# Side-chain replacements in a minibinder against CsgC

An isoleucine in the last strand of the curli assembly protein CsgC, from Paracoccaceae, marks the site where a strand and a helix of a 94-residue minibinder meet the target. In the starting design, the binder's first and third strands pair with target strands through backbone hydrogen bonds, while its second helix rests against that isoleucine.

Target sequence: MPSCAKLGTGVLAGLIAGTVACADDSPVSTIELTRLDGALRIEGFVSGGTGEATARLEIQHSGSGGNMTTRQARTLMLQQGARFSVASTQINFDTTSTLAVDLVVEAADGIVAHSQTRITREAD

Starting binder: EEEEEEEEEEDYEMEFLYPEVANGKVYTGKVDFSPEAKAILRRALKLLLKGKDAKIKIKSGKNGEIKIKITMPDDDDEEYELEFKFKAKRKKKQ

Here is the predicted structure of the unmutated complex.
């Protein structure tokens, strides 16, 4: 009778604790656009998830000062409850500007989060 | 410019794309707003263009959920804060 108690107790306790701990969370990618005096701040963040991932932030901006493309990447060790900054960029943004922002988070098994926004001018 | 300039109507369009992530693949769709929400978004875009304090946050994750949070000032030094939530399901490409 001792063998059944060992197997049942160990497996059950581990399963219960593991199930609760494993019930959550894909990573979340966030793009923040904040208007500042004279500039637009563009920030990328990744929060949640676990394990290694690479976050890539691409910004395409066209405006009175010309065209700009930036690409920034960070390898992160994601943790539940943690938020990581990928990049923070400020651009001149005015009535002549267009903007595309793309944030991709990729882990070993592929893309796990993606945020994208665009501000475009319609042809008249 | 010799003539009084009318303020040009805003021809700007702001798009939010939310990927549905499945099996390491991304399927994207354009967020579609109601007319009332479009009006609010246009106001927020004008504030971004005019240099007023405004903030737009776009959050998305693996499960096809996207949140768009807009914070903008009101005439009385108060702030409006609006949040839109969408969830996409996996579809064939259009």
């Amino acid at each position: 009778m001792p063998s059944c108690a060992k197997l049942g107790t160990g497996v059950l306790a581990g399963l219960i604790a593991g199930t609760v701990a494993c019930a959550d969370d894909s990573p979340v990618s966030t793009i923040e656009l904040t208007r500042l005096d004279g500039a637009l701040r563009i920030e990328g963040f990744v929060s949640g998830g676990t394990g290694e991932a690479t976050a890539r932030l691409e910004i395409q901006h066209s405006g009175s000062g010309g065209n700009m493309t930036t690409r920034q990447a960070r390898t992160l060790m994601l943790q539940q409850g943690a938020r990581f900054s990928v990049a923070s960029t400020q651009i001149n943004f005015d009535t002549t500007s267009t903007l595309a922002v793309d944030l991709v988070v990729e882990a070993a098994d592929g893309i796990v989060a993606h945020s994208q926004t665009r501000i475009t001018r319609e042809a008249d | 410019e010799e003539e009084e300039e009318e303020e040009e109507e805003e021809d700007y369009e702001m798009e939010f794309l939310y990927p549905e992530v499945a099996n390491g693949k991304v399927y994207t769709g354009k967020v579609d707003f109601s007319p009332e929400a479009k009006a609010i978004l246009r106001r927020a875009l004008k504030l971004l263009l005019k240099g007023k304090d405004a903030k737009i946050k776009i959050k998305s994750g693996k499960n096809g959920e996207i949140k768009i949070k807009i914070t903008m000032p009101d005439d009385d030094d108060e702030e409006y804060e609006l949040e839109f939530k969408f969830k996409a399901k996996r579809k064939k490409k259009q």

All structures and all gains or losses in binding described here are computed, and none has been checked by experiment. Each variant is made from the current lead, initially the starting binder, and compared with it. Replacements are always in the binder.

## Asp53 to Glu

Asp53 to Glu leaves predicted binding about the same and is not kept. Either acid in this loop only grazes target Arg35. A new salt bridge from binder Lys55 to target Glu32 brings no evident benefit.

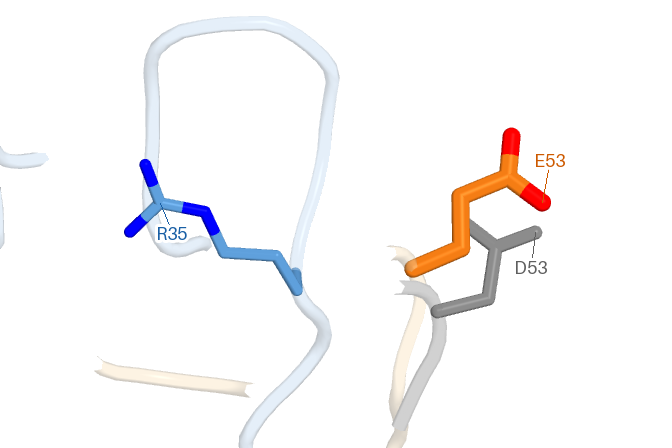
Asp53 to Glu beside target Arg35, with the old side chain gray, the new one orange and target residues blue. Here and below, any dashes link polar atoms that lie close in one sampled model; the description keeps to bonds found in a majority of the models.

## Gly24 to Asn

The predicted effect of Gly24 to Asn is neutral, so glycine stays. This loop residue brushes target Asp109, Gly110 and Ile111, and asparagine brushes only Asp109, suggesting a peripheral position.

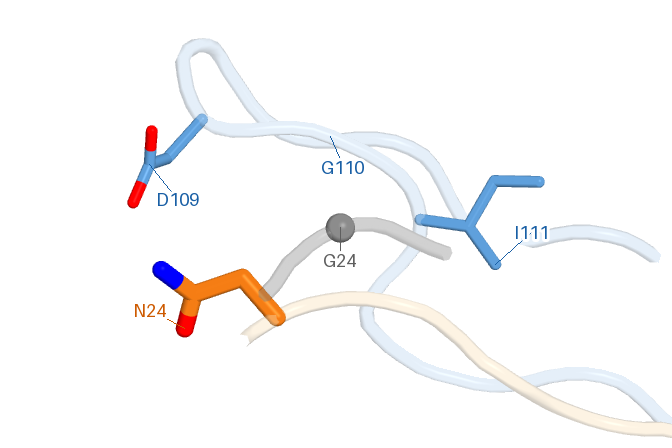
Gly24 to Asn, with target Asp109, Gly110 and Ile111.

## Leu17 to Phe

Leu17 to Phe is predicted to strengthen binding and gives a new current lead. Leucine, in the first strand, lies against target Gln116 and shares a backbone hydrogen bond with it. That bond is absent from this variant's model, but phenylalanine covers both Gln116 and Arg118 of the target. A broad ring probably suits the long stems of these polar side chains.

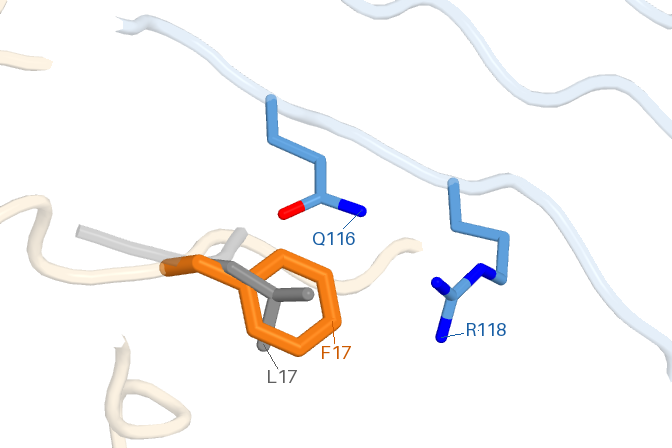
Leu17 to Phe, with target Gln116 and Arg118.

## Leu45 to Met

With Leu45 to Met, the modelled interaction gets weaker, and leucine is retained. From the second helix, leucine contacts target Ile119, and methionine also reaches target Phe93. Binder Tyr12 gains contact with target Ile119, while binder Met14 loses target Thr117. Branched leucine may fit this space better than a longer, more flexible chain.

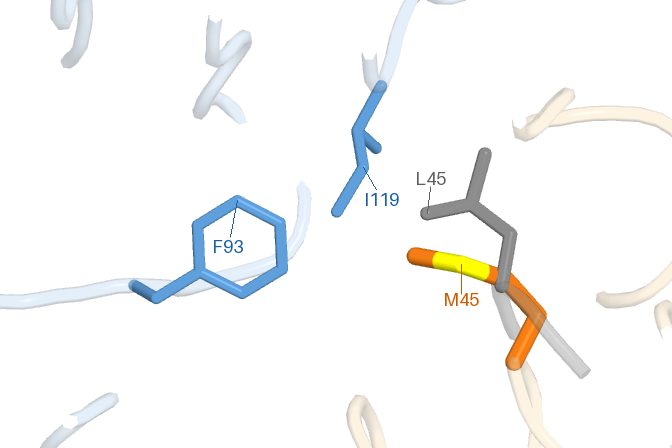
Leu45 to Met, with target Phe93 and Ile119.

## Arg42 to Met

Arg42 to Met makes little difference to predicted binding and is dropped. Neither side chain at this position in the second helix touches the target consistently.

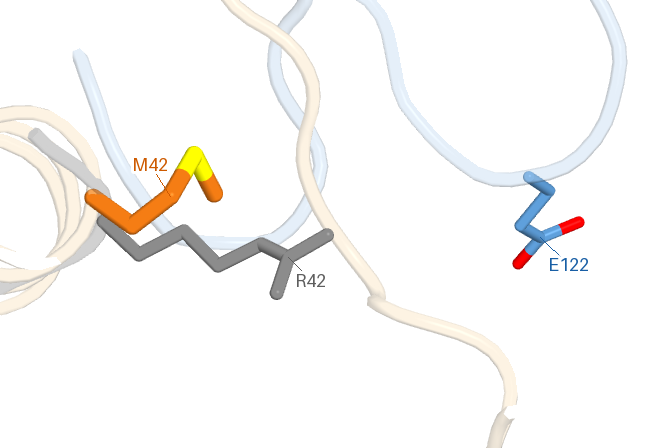
Arg42 to Met, with target Glu122.

## Met14 to Glu

For Met14 to Glu, the predicted effect is strongly negative, and methionine remains. This first-strand residue sits against target Thr117 and Ile119, whereas the glutamate variant cannot be placed reliably on the target. The likely cause is the cost of burying a charge against a largely nonpolar patch.

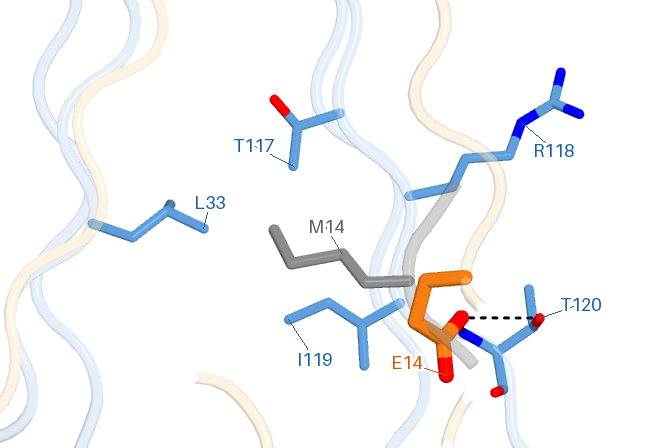
Met14 to Glu, with target Leu33 and Thr117 through Thr120.

## Asp11 to Glu

Asp11 to Glu leaves the modelled interaction essentially unchanged and is not carried forward. Both residues, in the first helix, touch target Glu122 and form a backbone hydrogen bond with it. Glutamate avoids aspartate's close approach to that negative charge, without apparent gain.

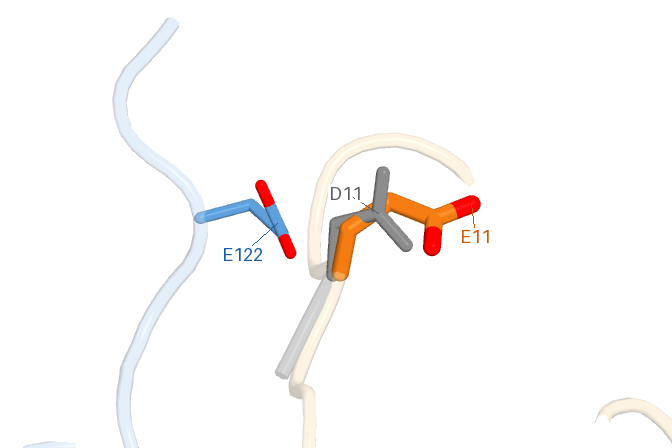
Asp11 to Glu beside target Glu122.

## Ile56 to Asn

Ile56 to Asn is predicted to weaken binding greatly, so isoleucine stays. Its backbone, in the third strand, pairs with target Leu33, but no dependable complex emerges with asparagine. A polar residue less suited to strands may disturb both this pairing and the nonpolar packing nearby.

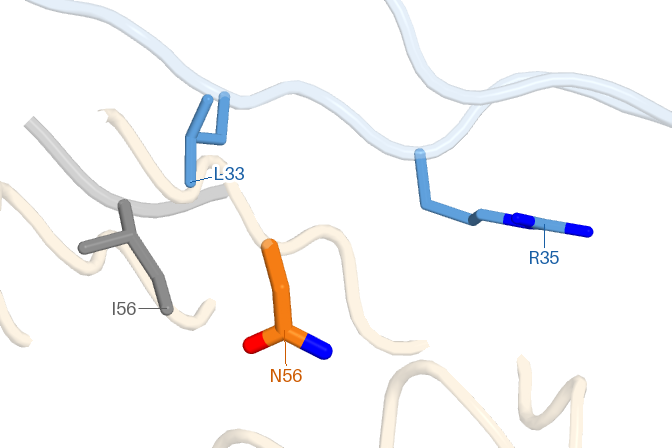
Ile56 to Asn, with the variant laid onto the earlier design's pose near target Leu33 and Arg35.

## Ala54 to Val

The predicted effect of Ala54 to Val is positive, and this variant becomes the current lead. Both residues make the same backbone hydrogen bond with target Arg35. Elsewhere, binder Leu48 gains target Phe93, while binder Met14 and Val21 lose target Thr117 and Ile111, respectively. These contacts do not clearly explain the gain, though valine may steady the third strand.

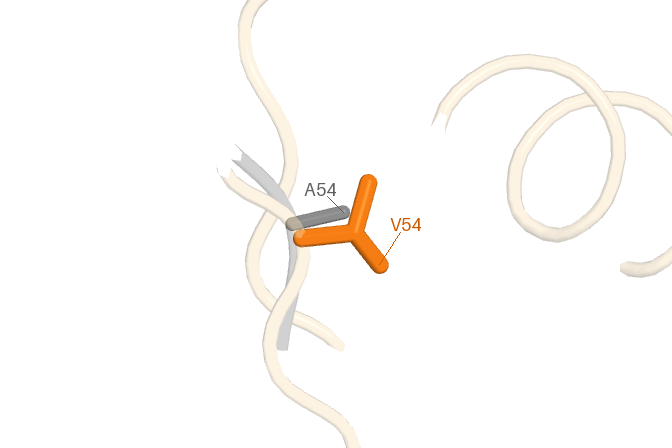
Ala54 to Val, with the old binder laid onto the new pose and no target residue close enough to draw.

## Pro19 to Phe

With Pro19 to Phe, the modelled interaction gets much stronger, and the replacement joins the current lead. Proline, in the first strand, hardly reaches target His114, whereas phenylalanine lies against target Ile111, Ala113 and His114. Covering this patch probably drives the gain, and removing proline may also help the strand. The improvement comes despite a lost salt bridge between binder Lys57 and target Glu32.

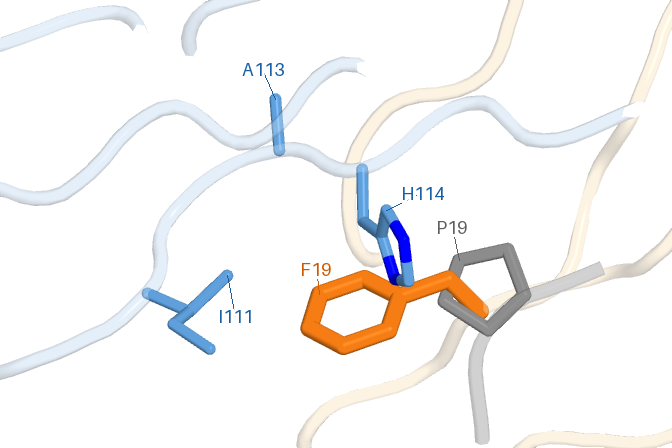
Pro19 to Phe, with target Ile111, Ala113 and His114.

## Ser60 to Ile

Ser60 to Ile has a large negative predicted effect and is discarded. Serine, in the third strand, links two target strands through backbone and side-chain hydrogen bonds involving target Ser29, His114 and Ser115. The isoleucine variant has no reliable bound arrangement, plausibly because it removes the hydroxyl and crowds this junction.

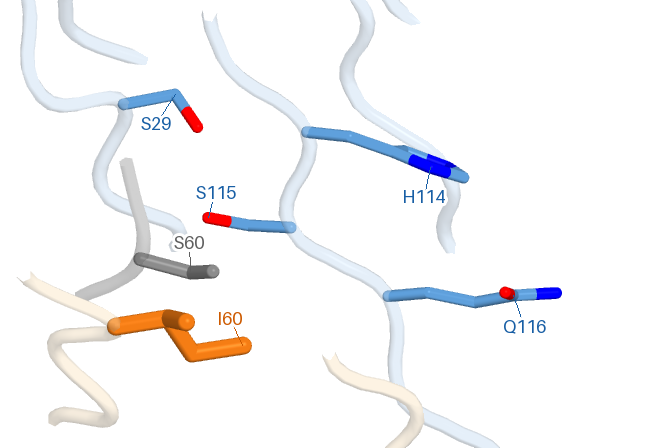
Ser60 to Ile, with the variant laid onto the earlier design's pose near target Ser29, His114, Ser115 and Gln116.

## Asp11 to Lys and Leu49 to Lys

Together, Asp11 to Lys and Leu49 to Lys are predicted to strengthen binding, and both enter the current lead. Lys49, in the second helix, preserves leucine's contacts with target Phe93 and Thr95 and adds hydrogen bonds to the target backbone at Thr95 and Ser97. Lys11 keeps the backbone bond to target Glu122 but sits near the like charge of target Arg121.

Among other shifts, binder Ile56 settles against target Leu33, and binder Tyr12 loses its hydrogen bond to target Thr95. The new Lys49 bonds are a plausible explanation, but neither replacement is tested alone.

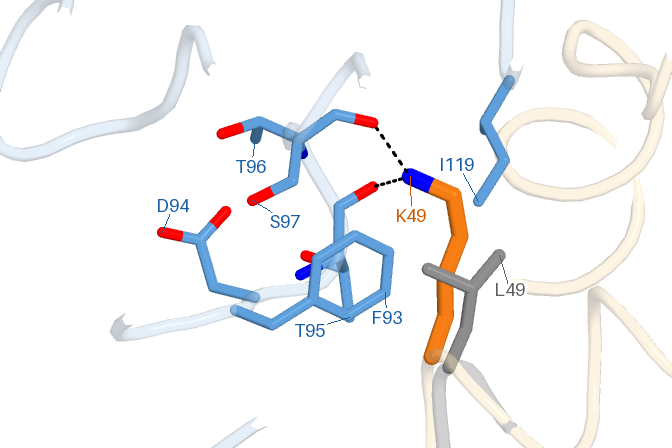
Leu49 to Lys, with target Phe93 through Ser97 and Ile119.

## Gly61 to Arg

Predicted binding holds level with Gly61 to Arg, which is not kept. This loop position trades a backbone hydrogen bond with target His114 for contact with target Val28, and binder Lys57 regains its salt bridge to target Glu32. The gains and losses may cancel.

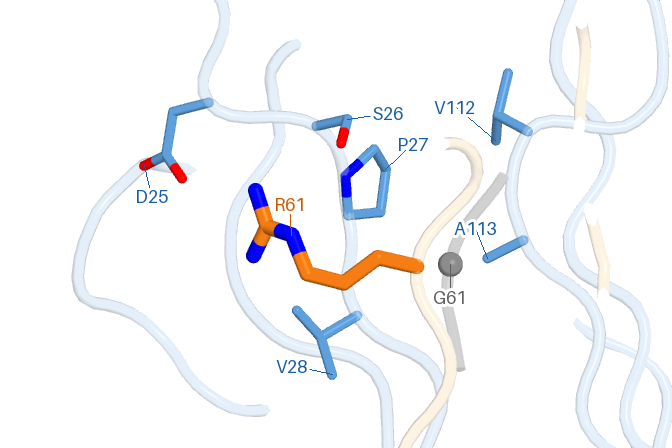
Gly61 to Arg, with target Asp25 through Val28, Val112 and Ala113.

## Lys59 to Glu

Lys59 to Glu has no appreciable predicted effect, so the current lead stands. Lysine, in the third strand, rests on target Val28 and Thr30, while glutamate keeps only Val28. The sign of the charge seems to matter little here.

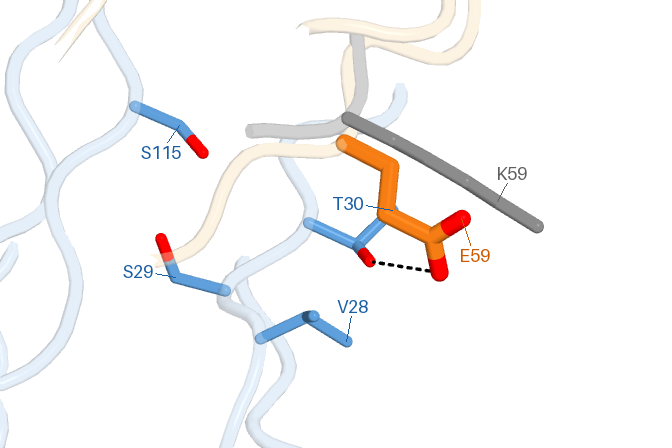
Lys59 to Glu, with target Val28, Ser29, Thr30 and Ser115.

## Lys57 to Arg and Lys59 to Glu

Combining Lys57 to Arg with Lys59 to Glu leaves the modelled interaction about as strong as before, and neither is adopted. Lys57, in the third strand, touches target Glu32. Arginine adds a salt bridge there and reaches target Thr30, but approaches target Arg83, where repulsion may offset the attraction. Glu59 retains lysine's contacts with target Val28 and Thr30.

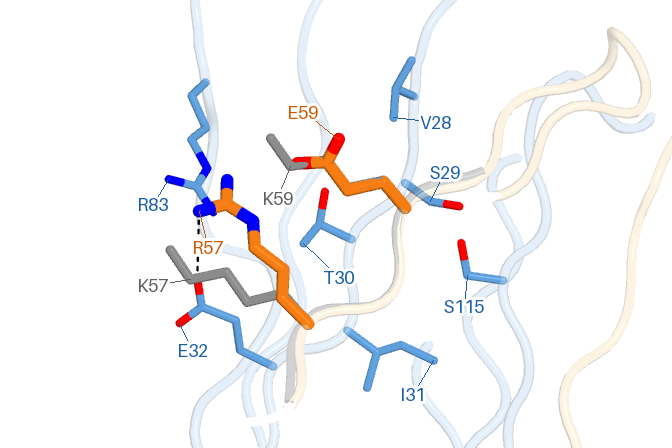
Lys57 to Arg and Lys59 to Glu, with the old binder laid onto the new pose near target Val28 through Glu32, Arg83 and Ser115.

## Ile56 to Val and Ser60 to Leu

Ile56 to Val with Ser60 to Leu is predicted to weaken binding sharply, and the current lead is unchanged. Val56 only skims target Leu33 and loses its backbone pairing. Leu60 only skims target Ser29 and makes none of serine's hydrogen bonds to the target. Bulk at position 60 is a likely cause, given the isoleucine result, but the valine may contribute too.

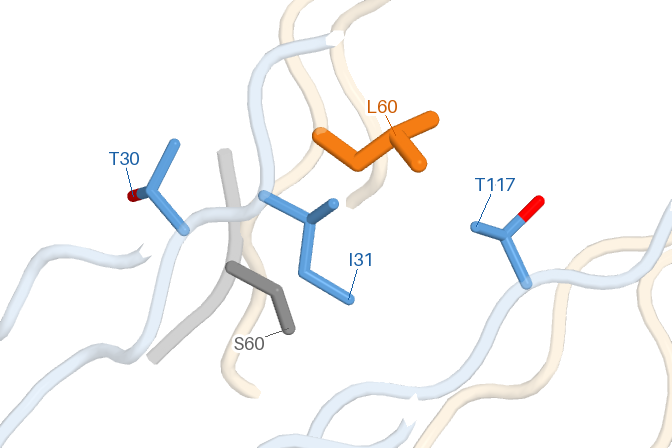
Ser60 to Leu, with the old binder laid onto the new pose near target Thr30, Ile31 and Thr117.

## The resulting design

The best design overall carries Asp11 to Lys, Leu17 to Phe, Pro19 to Phe, Leu49 to Lys and Ala54 to Val. It is predicted to bind much more strongly than the starting binder, and its interface is modelled with confidence.

Final binder: EEEEEEEEEEKYEMEFFYFEVANGKVYTGKVDFSPEAKAILRRALKLLKKGKDVKIKIKSGKNGEIKIKITMPDDDDEEYELEFKFKAKRKKKQ

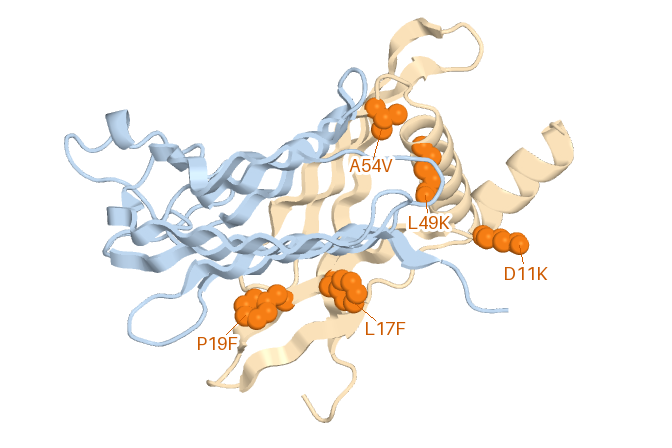
The final complex, with the target pale blue, the binder pale orange and side chains that differ from the start as orange spheres.

## What CsgC wants from a binder

The predictions favor backbone pairing along two target stretches, Ser29 to Arg35 and His114 to Glu122, supported by well-fitted side chains. In the binder's first strand, they favor phenylalanine at 19 against target Ile111, Ala113 and His114, phenylalanine at 17 across target Gln116 and Arg118, and nonpolar Met14 on target Ile119, which binder Leu45 also covers. In the third strand, they favor branched, nonpolar Val54 and Ile56 and small, hydrogen-bonding Ser60. Binder Lys11 and Lys49 are supported as a pair.

The replacements to avoid in the binder, by these predictions, are an acid at 14, methionine at 45, asparagine at 56 and bulky nonpolar residues at 60. The loop replacements tried and added salt bridges to target Glu32 offer little predicted gain.